# Shaping a minibinder for a luciferase domain-containing protein

Let's begin with a phenylalanine. It sits on a loop rich in glycine, a large oily side chain at a site otherwise crowded with arginines. It belongs to our target, a luciferase domain-containing protein from the Terrabacteria group, and facing it is a helical minibinder of 94 residues.

Here is the target: MPPLEDAWKARRKARRRARMNRELLESLEGEVLGWPGVVGERGDGITVYRYGRRQIGHVHHDGVADLPFPREVHERLVSEGRAEPHRGGFRGVVSYRLRSPEDVPGAVALFRMGYERARAAAERRAAGQG

And here is the starting binder: GLSVDEKVYLAFAKAYEEMKKKLGVTFADIDNNLELTKALKERVKELTEKFYPEIKFNDADYDIIVQQFLEDILDAPGMSPEEYAESKLKEILQ

In silico complex, binder last:
Amino acid sequence: MPPLEDAWKARRKARRRARMNRELLESLEGEVLGWPGVVGERGDGITVYRYGRRQIGHVHHDGVADLPFPREVHERLVSEGRAEPHRGGFRGVVSYRLRSPEDVPGAVALFRMGYERARAAAERRAAGQG
Amino acid sequence: GLSVDEKVYLAFAKAYEEMKKKLGVTFADIDNNLELTKALKERVKELTEKFYPEIKFNDADYDIIVQQFLEDILDAPGMSPEEYAESKLKEILQ
């Protein structure tokens, strides 16, 4: 068992990290929810963002975002250092960790890419009905 | 060995065949119906966890996975959804 003092220090550090994560996620959400047609759904430790029924990505409350992209886009984003391979190993998803305020613009950019792809797909389906 | 992508696609293909046999639905029917999409997701999750317990996905991951597979299948150029889905299955099992 760790000494009681160490347990108190660990708890205080965890609370500061959680507060930081909340602030980062609120900043990201403020941008993403401003886009026409985007809704957010808060679940157990996670918030999911959708355009219509299409998920454009989700954020874990521990500060990790996961976003769907085609394999070739996934490979480019990872090779360019703009995202990481998905934590679960699915190559149709990238992961992005928010550690500080400087990471928020990169997360917003990834969600914007997903949003634009979802809009384009919706427009193609509407046009295909002709 | 099969990649994570290939393993979860096998679970997806099996889940779809089960739903097709039980309900007579197509890929398009599922994509256009939220309850059918959710049922497919839950079955993909069940089969993945049963046959590939080393894979660690949450529910939001399975939602994305099903979304991606349906999009790829329904948007495949020059093939019917069934032809594309079968060709991908054959590639995995070759």
């Amino acid at each position: 068992m760790p000494p009681l003092e160490d347990a108190w220090k660990a708890r205080r550090k965890a609370r500061r990290r959680a507060r930081m994560n909340r602030e980062l996620l609120e900043s990201l959400e403020g941008e993403v929810l401003g886009w026409p047609g985007v809704v957010g759904e808060r679940g157990d430790g996670i918030t999911v963002y959708r355009y219509g029924r299409r998920q454009i990505g989700h954020v874990h409350h521990d500060g990790v975002a996961d976003l769907p992209f085609p394999r070739e886009v996934h490979e480019r984003l990872v090779s360019e250092g703009r995202a990481e391979p998905h934590r679960g190993g699915f190559r149709g998803v990238v992961s992005y960790r928010l550690r500080s305020p400087e990471d928020v613009p990169g997360a917003v950019a990834l969600f914007r890419m997903g949003y634009e792809r979802a809009r384009a797909a919706a427009e193609r389906r509407a046009a295909g009905q002709g | 060995g099969l990649s994570v992508d290939e393993k979860v696609y096998l679970a997806f293909a099996k889940a779809y065949e089960e739903m097709k046999k039980k309900l007579g639905v197509t890929f398009a029917d599922i994509d256009n119906n939220l309850e059918l999409t959710k049922a497919l997701k839950e079955r993909v999750k069940e089969l993945t966890e049963k046959f590939y317990p080393e894979i660690k996905f949450n529910d939001a991951d399975y939602d994305i996975i099903v979304q991606q597979f349906l999009e790829d299948i329904l948007d495949a150029p020059g093939m019917s959804p069934e032809e594309y889905a079968e060709s991908k299955l054959k590639e995995i099992l070759q």

That phenylalanine is target F90, and the binder's first and fourth helices gather around it. The fourth helix also crosses the target's strands at Q55, H58, P68 and V93, while acidic binder residues meet target R50, R54 and R125.

Everything I say about structure and binding comes from computation, and none of it from experiment. A script chooses the mutations, always in the binder, and applies them to the best design so far, which I call the template.

## 1. I64K

Binder I64, on the fourth helix, rests against target Q55, P68 and V93. What happens when it becomes lysine? The design comes out far behind in the prediction, and we keep the starting template. The binder cannot be placed reliably, so there are no new contacts to inspect. Probably a charge is costly to bury against proline and valine.

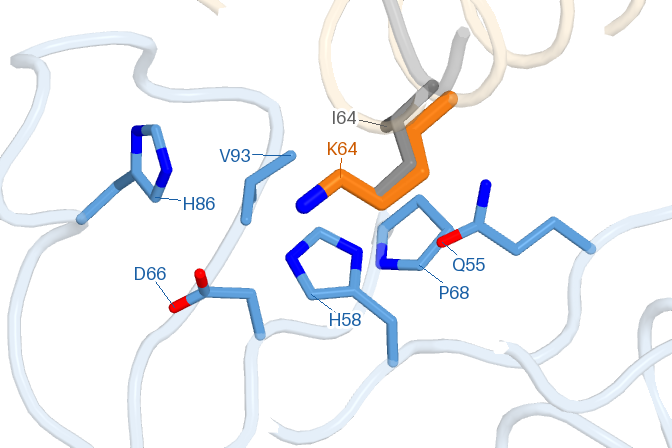
I64K, with the old side chain gray, the new one orange, and target Q55, H58, D66, P68, H86 and V93 blue. Each close-up shows one of several predicted models, with close polar atoms joined by dashes; a bond that most other predictions lack is treated as absent in the text.

## 2. L34F

On the third helix, binder L34 just grazes target R53, and here it becomes phenylalanine. The prediction is about level, so the template stays. The ring finds no lasting contact, which suggests that its extra bulk adds little at this edge.

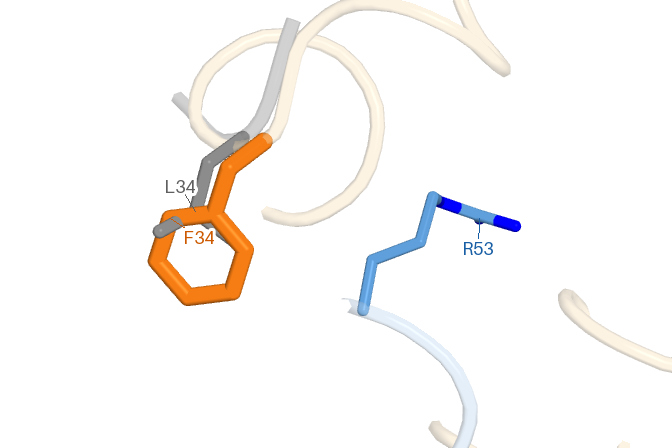
L34F beside target R53.

## 3. D31L/N32G/Q67I/L74S

Now take four mutations together. Binder D31 has a backbone hydrogen bond to target R53 and a salt bridge with target R125. Binder Q67 leans on target R54 and hydrogen-bonds to the backbone of target Q55. Binder N32 and L74 only brush target R53 and R125, respectively.

Predicted binding is about the same, and none of the four is kept. Binder L31 retains the backbone bond, but the salt bridge goes, as do the old contacts at position 67. Meanwhile binder E71 and D75 pair with target R125 and R124, so gains may offset losses.

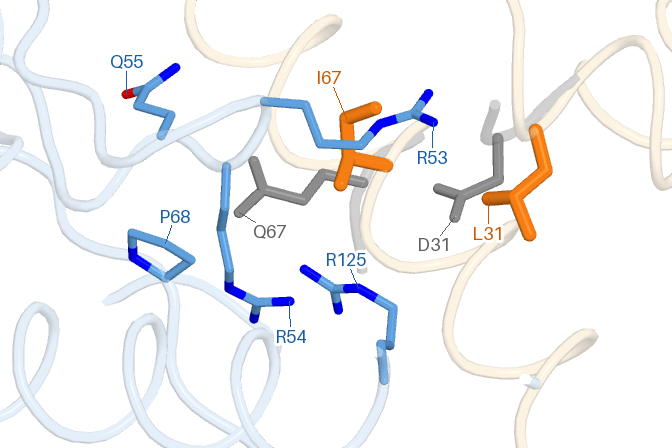
Q67I and D31L, with target R53, R54, Q55, P68 and R125.

## 4. D31Y

This time binder D31, the second-helix partner of target R53 and R125, changes alone, to tyrosine. The design is predicted to bind more tightly and becomes our template. The tyrosine keeps the backbone bond and lies against target R53, while binder Q68 settles onto target G92. Aromatic rings pair well with arginine's flat tip, and here the added packing seems worth more than the lost salt bridge.

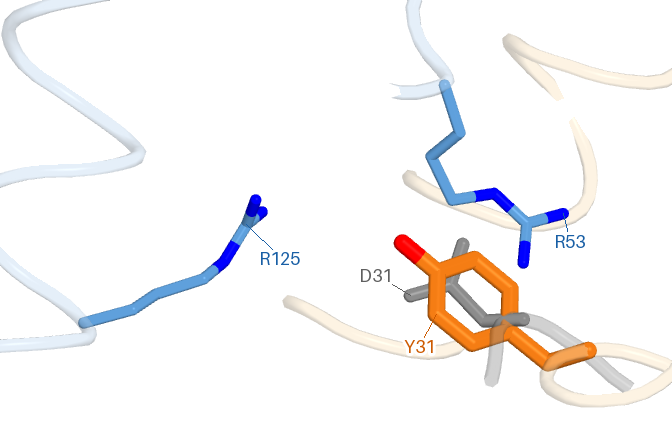
D31Y, with target R53 and R125.

## 5. I65Y

Next, a tyrosine replaces binder I65, which touches target F90 from the fourth helix. This one comes out behind in the prediction, and isoleucine stays. The tyrosine still reaches target F90, but binder V8 loses touch with that ring, and binder N58 and D61 lose hydrogen bonds to target H60 and H86. The larger side chain may be pushing its neighbors out of position.

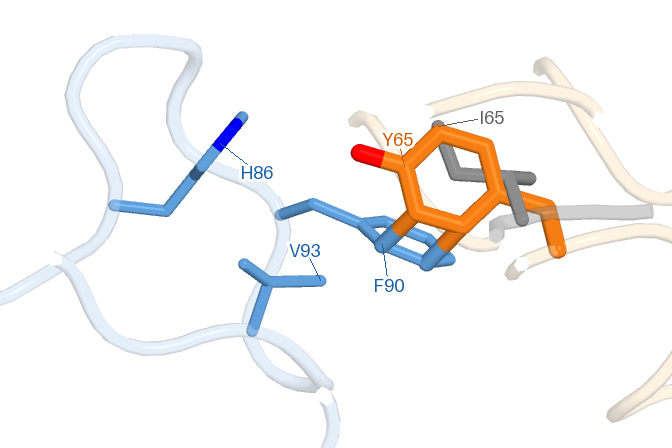
I65Y among target H86, F90 and V93.

## 6. F57M

Binder F57 reaches from a loop to target H86, G88 and F90. With methionine in its place, the design comes out ahead in the prediction, so F57M joins D31Y in the template.

Of those partners, methionine keeps only target H86, which binder D61 now also rests against. Several other contacts disappear, including that of binder V8 with target F90. A flexible side chain may ease the fit around the histidine, but the contacts alone don't explain the gain.

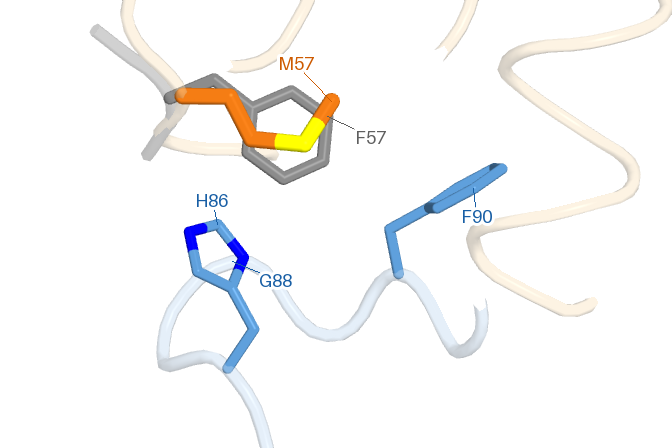
F57M, with target H86, G88 and F90.

## 7. D5P/Y31T/E71L/K88L

Binder D5, on the first helix, lies against target F90 and R91 and bonds to the latter's backbone. Binder Y31 rests on target R53, binder E71 forms a salt bridge with target R54, and binder K88 has no regular partner.

Changing all four leaves a design predicted to bind far more weakly, and we set it aside. The binder shifts. Its proline touches target G89 and F90 without the hydrogen bond, and both the tyrosine packing and the salt bridge vanish. Any of these losses could contribute.

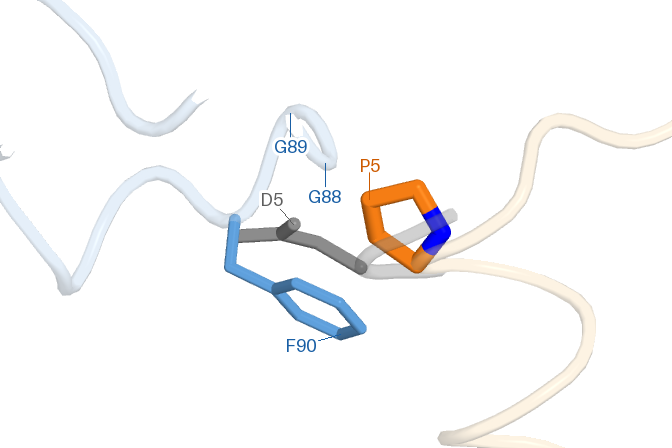
D5P near target G88, G89 and F90, with the old binder laid onto the new pose.

## 8. Y31D/M57L/N58D/D63E

In the template, binder Y31 meets target R53, binder M57 meets target H86, and binder N58 skims target I46, H58 and H60. Binder D63 has a salt bridge to target R50 and a hydrogen bond to target Q55.

The prediction puts this combination far behind, and the template holds. Yet the polar contacts look attractive: binder E63 keeps both interactions, D58 bonds to target H60, and binder D31 regains target R125. However, the tyrosine packing is gone, and binder L57 touches target G88 instead of H86. Lost packing may outweigh the polar gains, though we cannot separate the mutations.

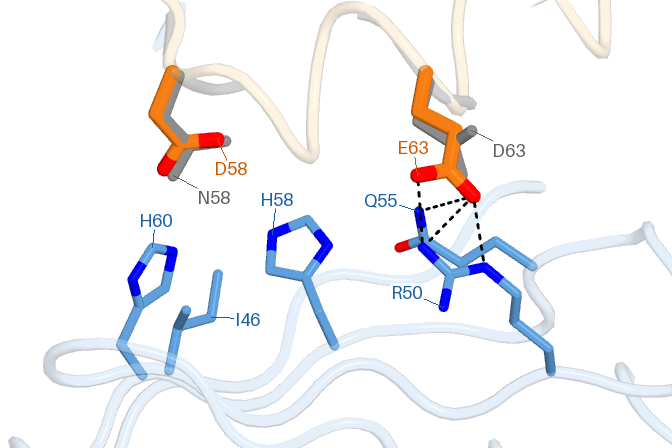
D63E and N58D, with target I46, R50, Q55, H58 and H60.

## 9. Q67D

By now binder Q67 makes only glancing contact with target R53. Suppose it becomes aspartate. Predicted binding hardly moves, and we keep glutamine. The aspartate likewise just skims that arginine, so an opposite charge nearby apparently offers little without a salt bridge.

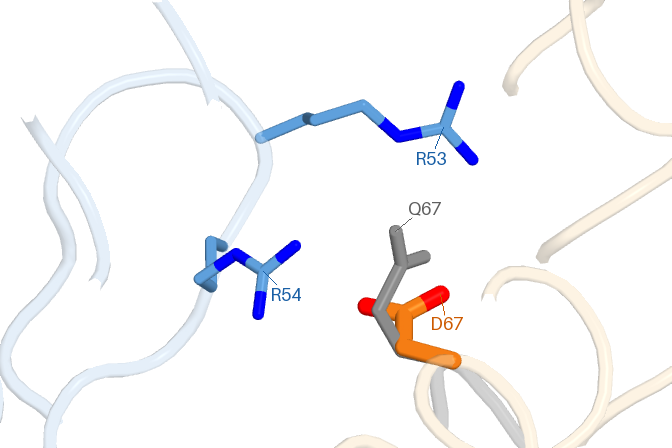
Q67D beside target R53 and R54.

## 10. Y31E/I55T/D63I/F69M

Here the old residues are binder Y31 on target R53, binder D63 bonded to target R50 and Q55, and binder F69 on target F90. Binder I55, in a loop, has no consistent partner.

The design falls far behind in the prediction and is dropped. Binder E31 gains a salt bridge to target R53 but lacks the backbone bond and packing. Binder I63 loses both polar interactions, M69 still touches target F90, and binder Q68 loses its bond to target G92. The cost plausibly comes from several places.

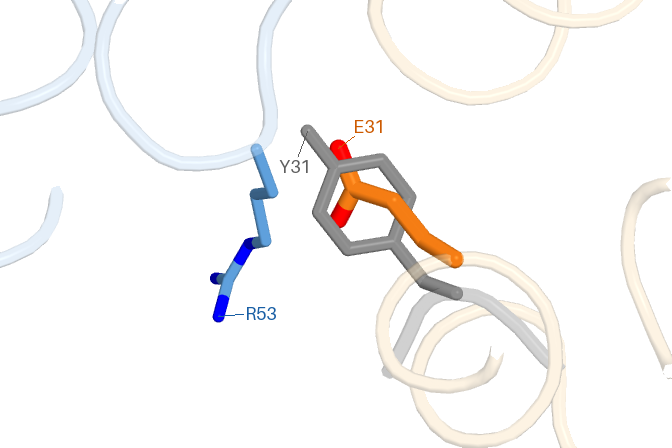
Y31E beside target R53, with the old binder laid onto the new pose.

## 11. Q68I

Binder Q68, on the fourth helix, hydrogen-bonds to the backbone of target G92. Swap in isoleucine, and the design is predicted to bind more weakly, so glutamine remains. Isoleucine touches the same glycine, but its side chain cannot form that bond. Although hydrogen bonds appear elsewhere, this stretch of target backbone seems to prefer a polar partner.

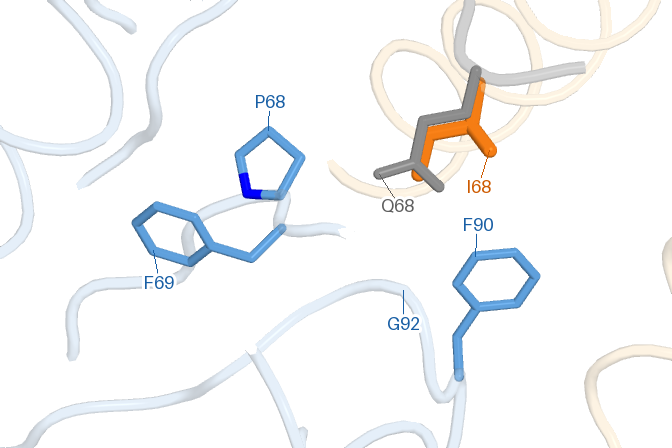
Q68I, with target P68, F69, F90 and G92.

## 12. T37V

Binder T37, on the third helix, lightly brushes target R53. Valine has a similar shape, with a methyl in place of the hydroxyl. The two designs finish about even in the prediction, leaving the template unchanged. Contact stays marginal, so the hydroxyl probably matters little to the interface.

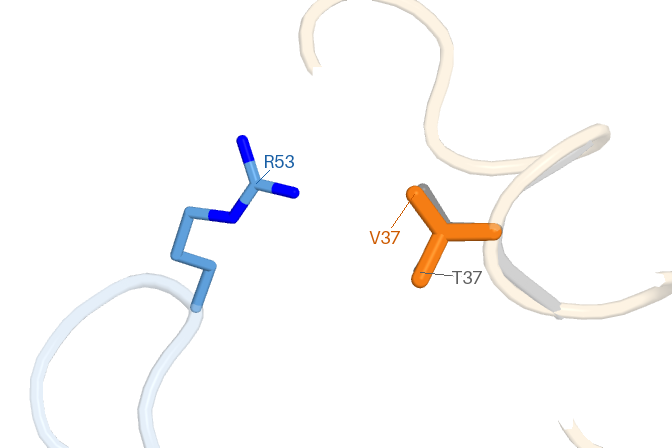
T37V near target R53.

## 13. M57L

Now binder M57, which rests on target H86, becomes leucine with nothing else changed. This design is predicted to bind much more weakly, and methionine stays. Leucine contacts target G88 instead, and binder D61 also stops resting against target H86. Both phenylalanine and methionine reach that histidine, so the shorter, branched leucine may simply fit it poorly. This mutation could also account for much of the loss in design 8.

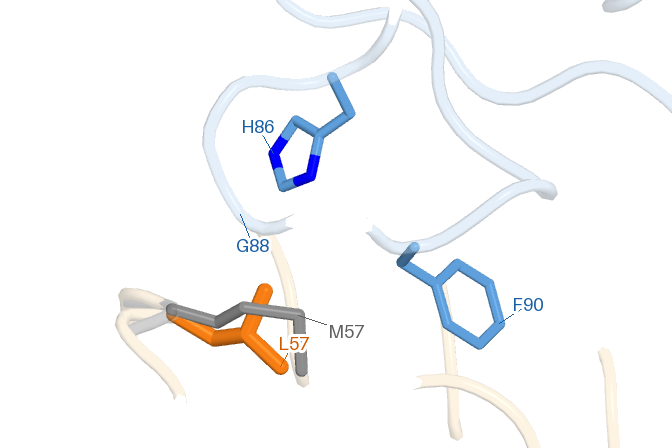
M57L, with target H86, G88 and F90.

## 14. D5R/N58L/A60T/L74V

Binder D5 engages target F90 and R91, while binder N58 grazes target I46, H58 and H60. Binder A60 sits against target H58 with a backbone hydrogen bond to target Q55, and binder L74 now leans on target R125.

With all four replaced, the design lands far behind in the prediction and is discarded. No dependable arrangement of the complex emerges, so contacts cannot tell us why. The new arginine might repel target R91, or threonine might crowd the alanine's space.

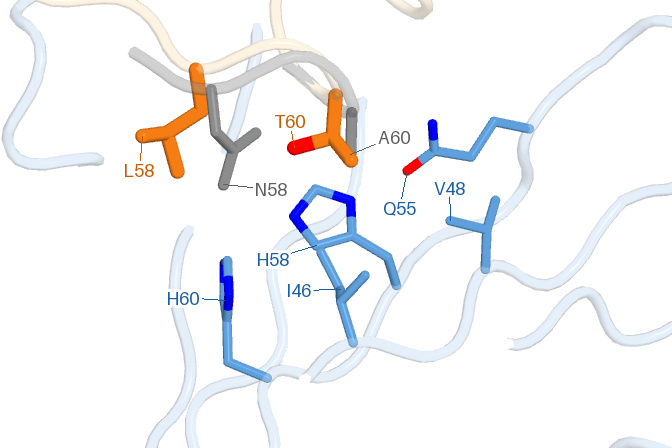
A60T and N58L, with target I46, V48, Q55, H58 and H60.

## 15. V8I/N58T/D59F/I64M

Binder V8 and D59 have no stable contact in this template, and N58 has only faint ones. Binder I64 still sits against target Q55, P68 and V93.

Together, these mutations come out ahead in the prediction, and all four enter the template. Binder M64 keeps the old partners and extends to target H58, D66 and L67. Binder I8 reaches target F90, while binder T58 and F59 make no lasting contact. Fuller packing on the strands and around the phenylalanine is a reasonable explanation, but no single mutation can take the credit.

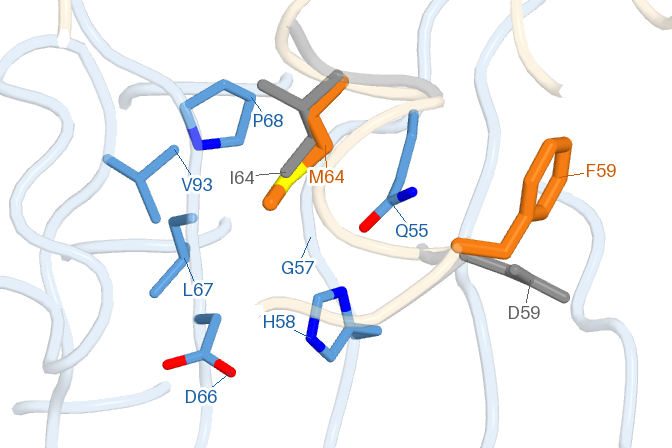
I64M and D59F, with target Q55, G57, H58, D66, L67, P68 and V93.

## 16. K56S

Binder K56, a loop residue that scarcely reaches target G88, becomes serine. The prediction is essentially unchanged, and lysine stays. Serine is just as peripheral, suggesting that neither length nor charge counts for much here.

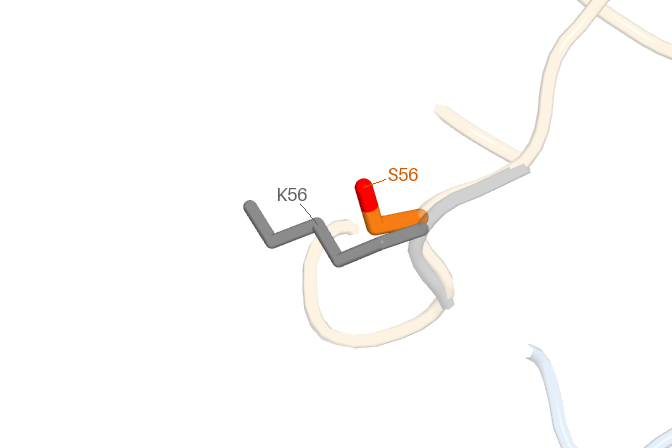
K56S, with no target residue close enough to be drawn.

## What this target wants from a binder

The best design overall is design 15, which carries V8I/D31Y/F57M/N58T/D59F/I64M. It comes out far ahead of the start in the prediction, and its interface is modelled with confidence.

Here is its sequence: GLSVDEKIYLAFAKAYEEMKKKLGVTFADIYNNLELTKALKERVKELTEKFYPEIKMTFADYDMIVQQFLEDILDAPGMSPEEYAESKLKEILQ

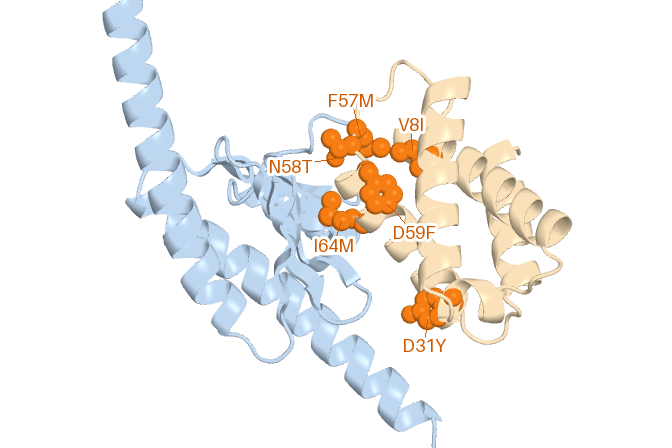
The whole final complex, with the target pale blue, the binder pale orange, and side chains that differ from the start as orange spheres.

So what do the predictions favor? They favor a nonpolar cradle for target F90, supplied by binder V4, I8, I65 and F69. Against the target's strands they favor a hydrophobic residue at binder position 64, methionine in the best design. The clearest single gains are methionine at binder position 57, against target H86, and tyrosine at binder position 31, against target R53.

Around that packing, they favor binder Q68 bonding to the backbone of target G92. The best design also keeps a small A60 against target H58, and acidic binder residues D5, D63 and E71 facing target R91, R50 and R54. Those positions change only in combinations, so their individual importance is less certain.

The predictions argue against lysine at binder position 64, leucine at 57, tyrosine at 65 and isoleucine at 68, and are largely indifferent to the mutations tried at 34, 37, 56 and 67. For all the arginines at this site, the predicted gains come with well-fitting neutral side chains rather than extra negative charge.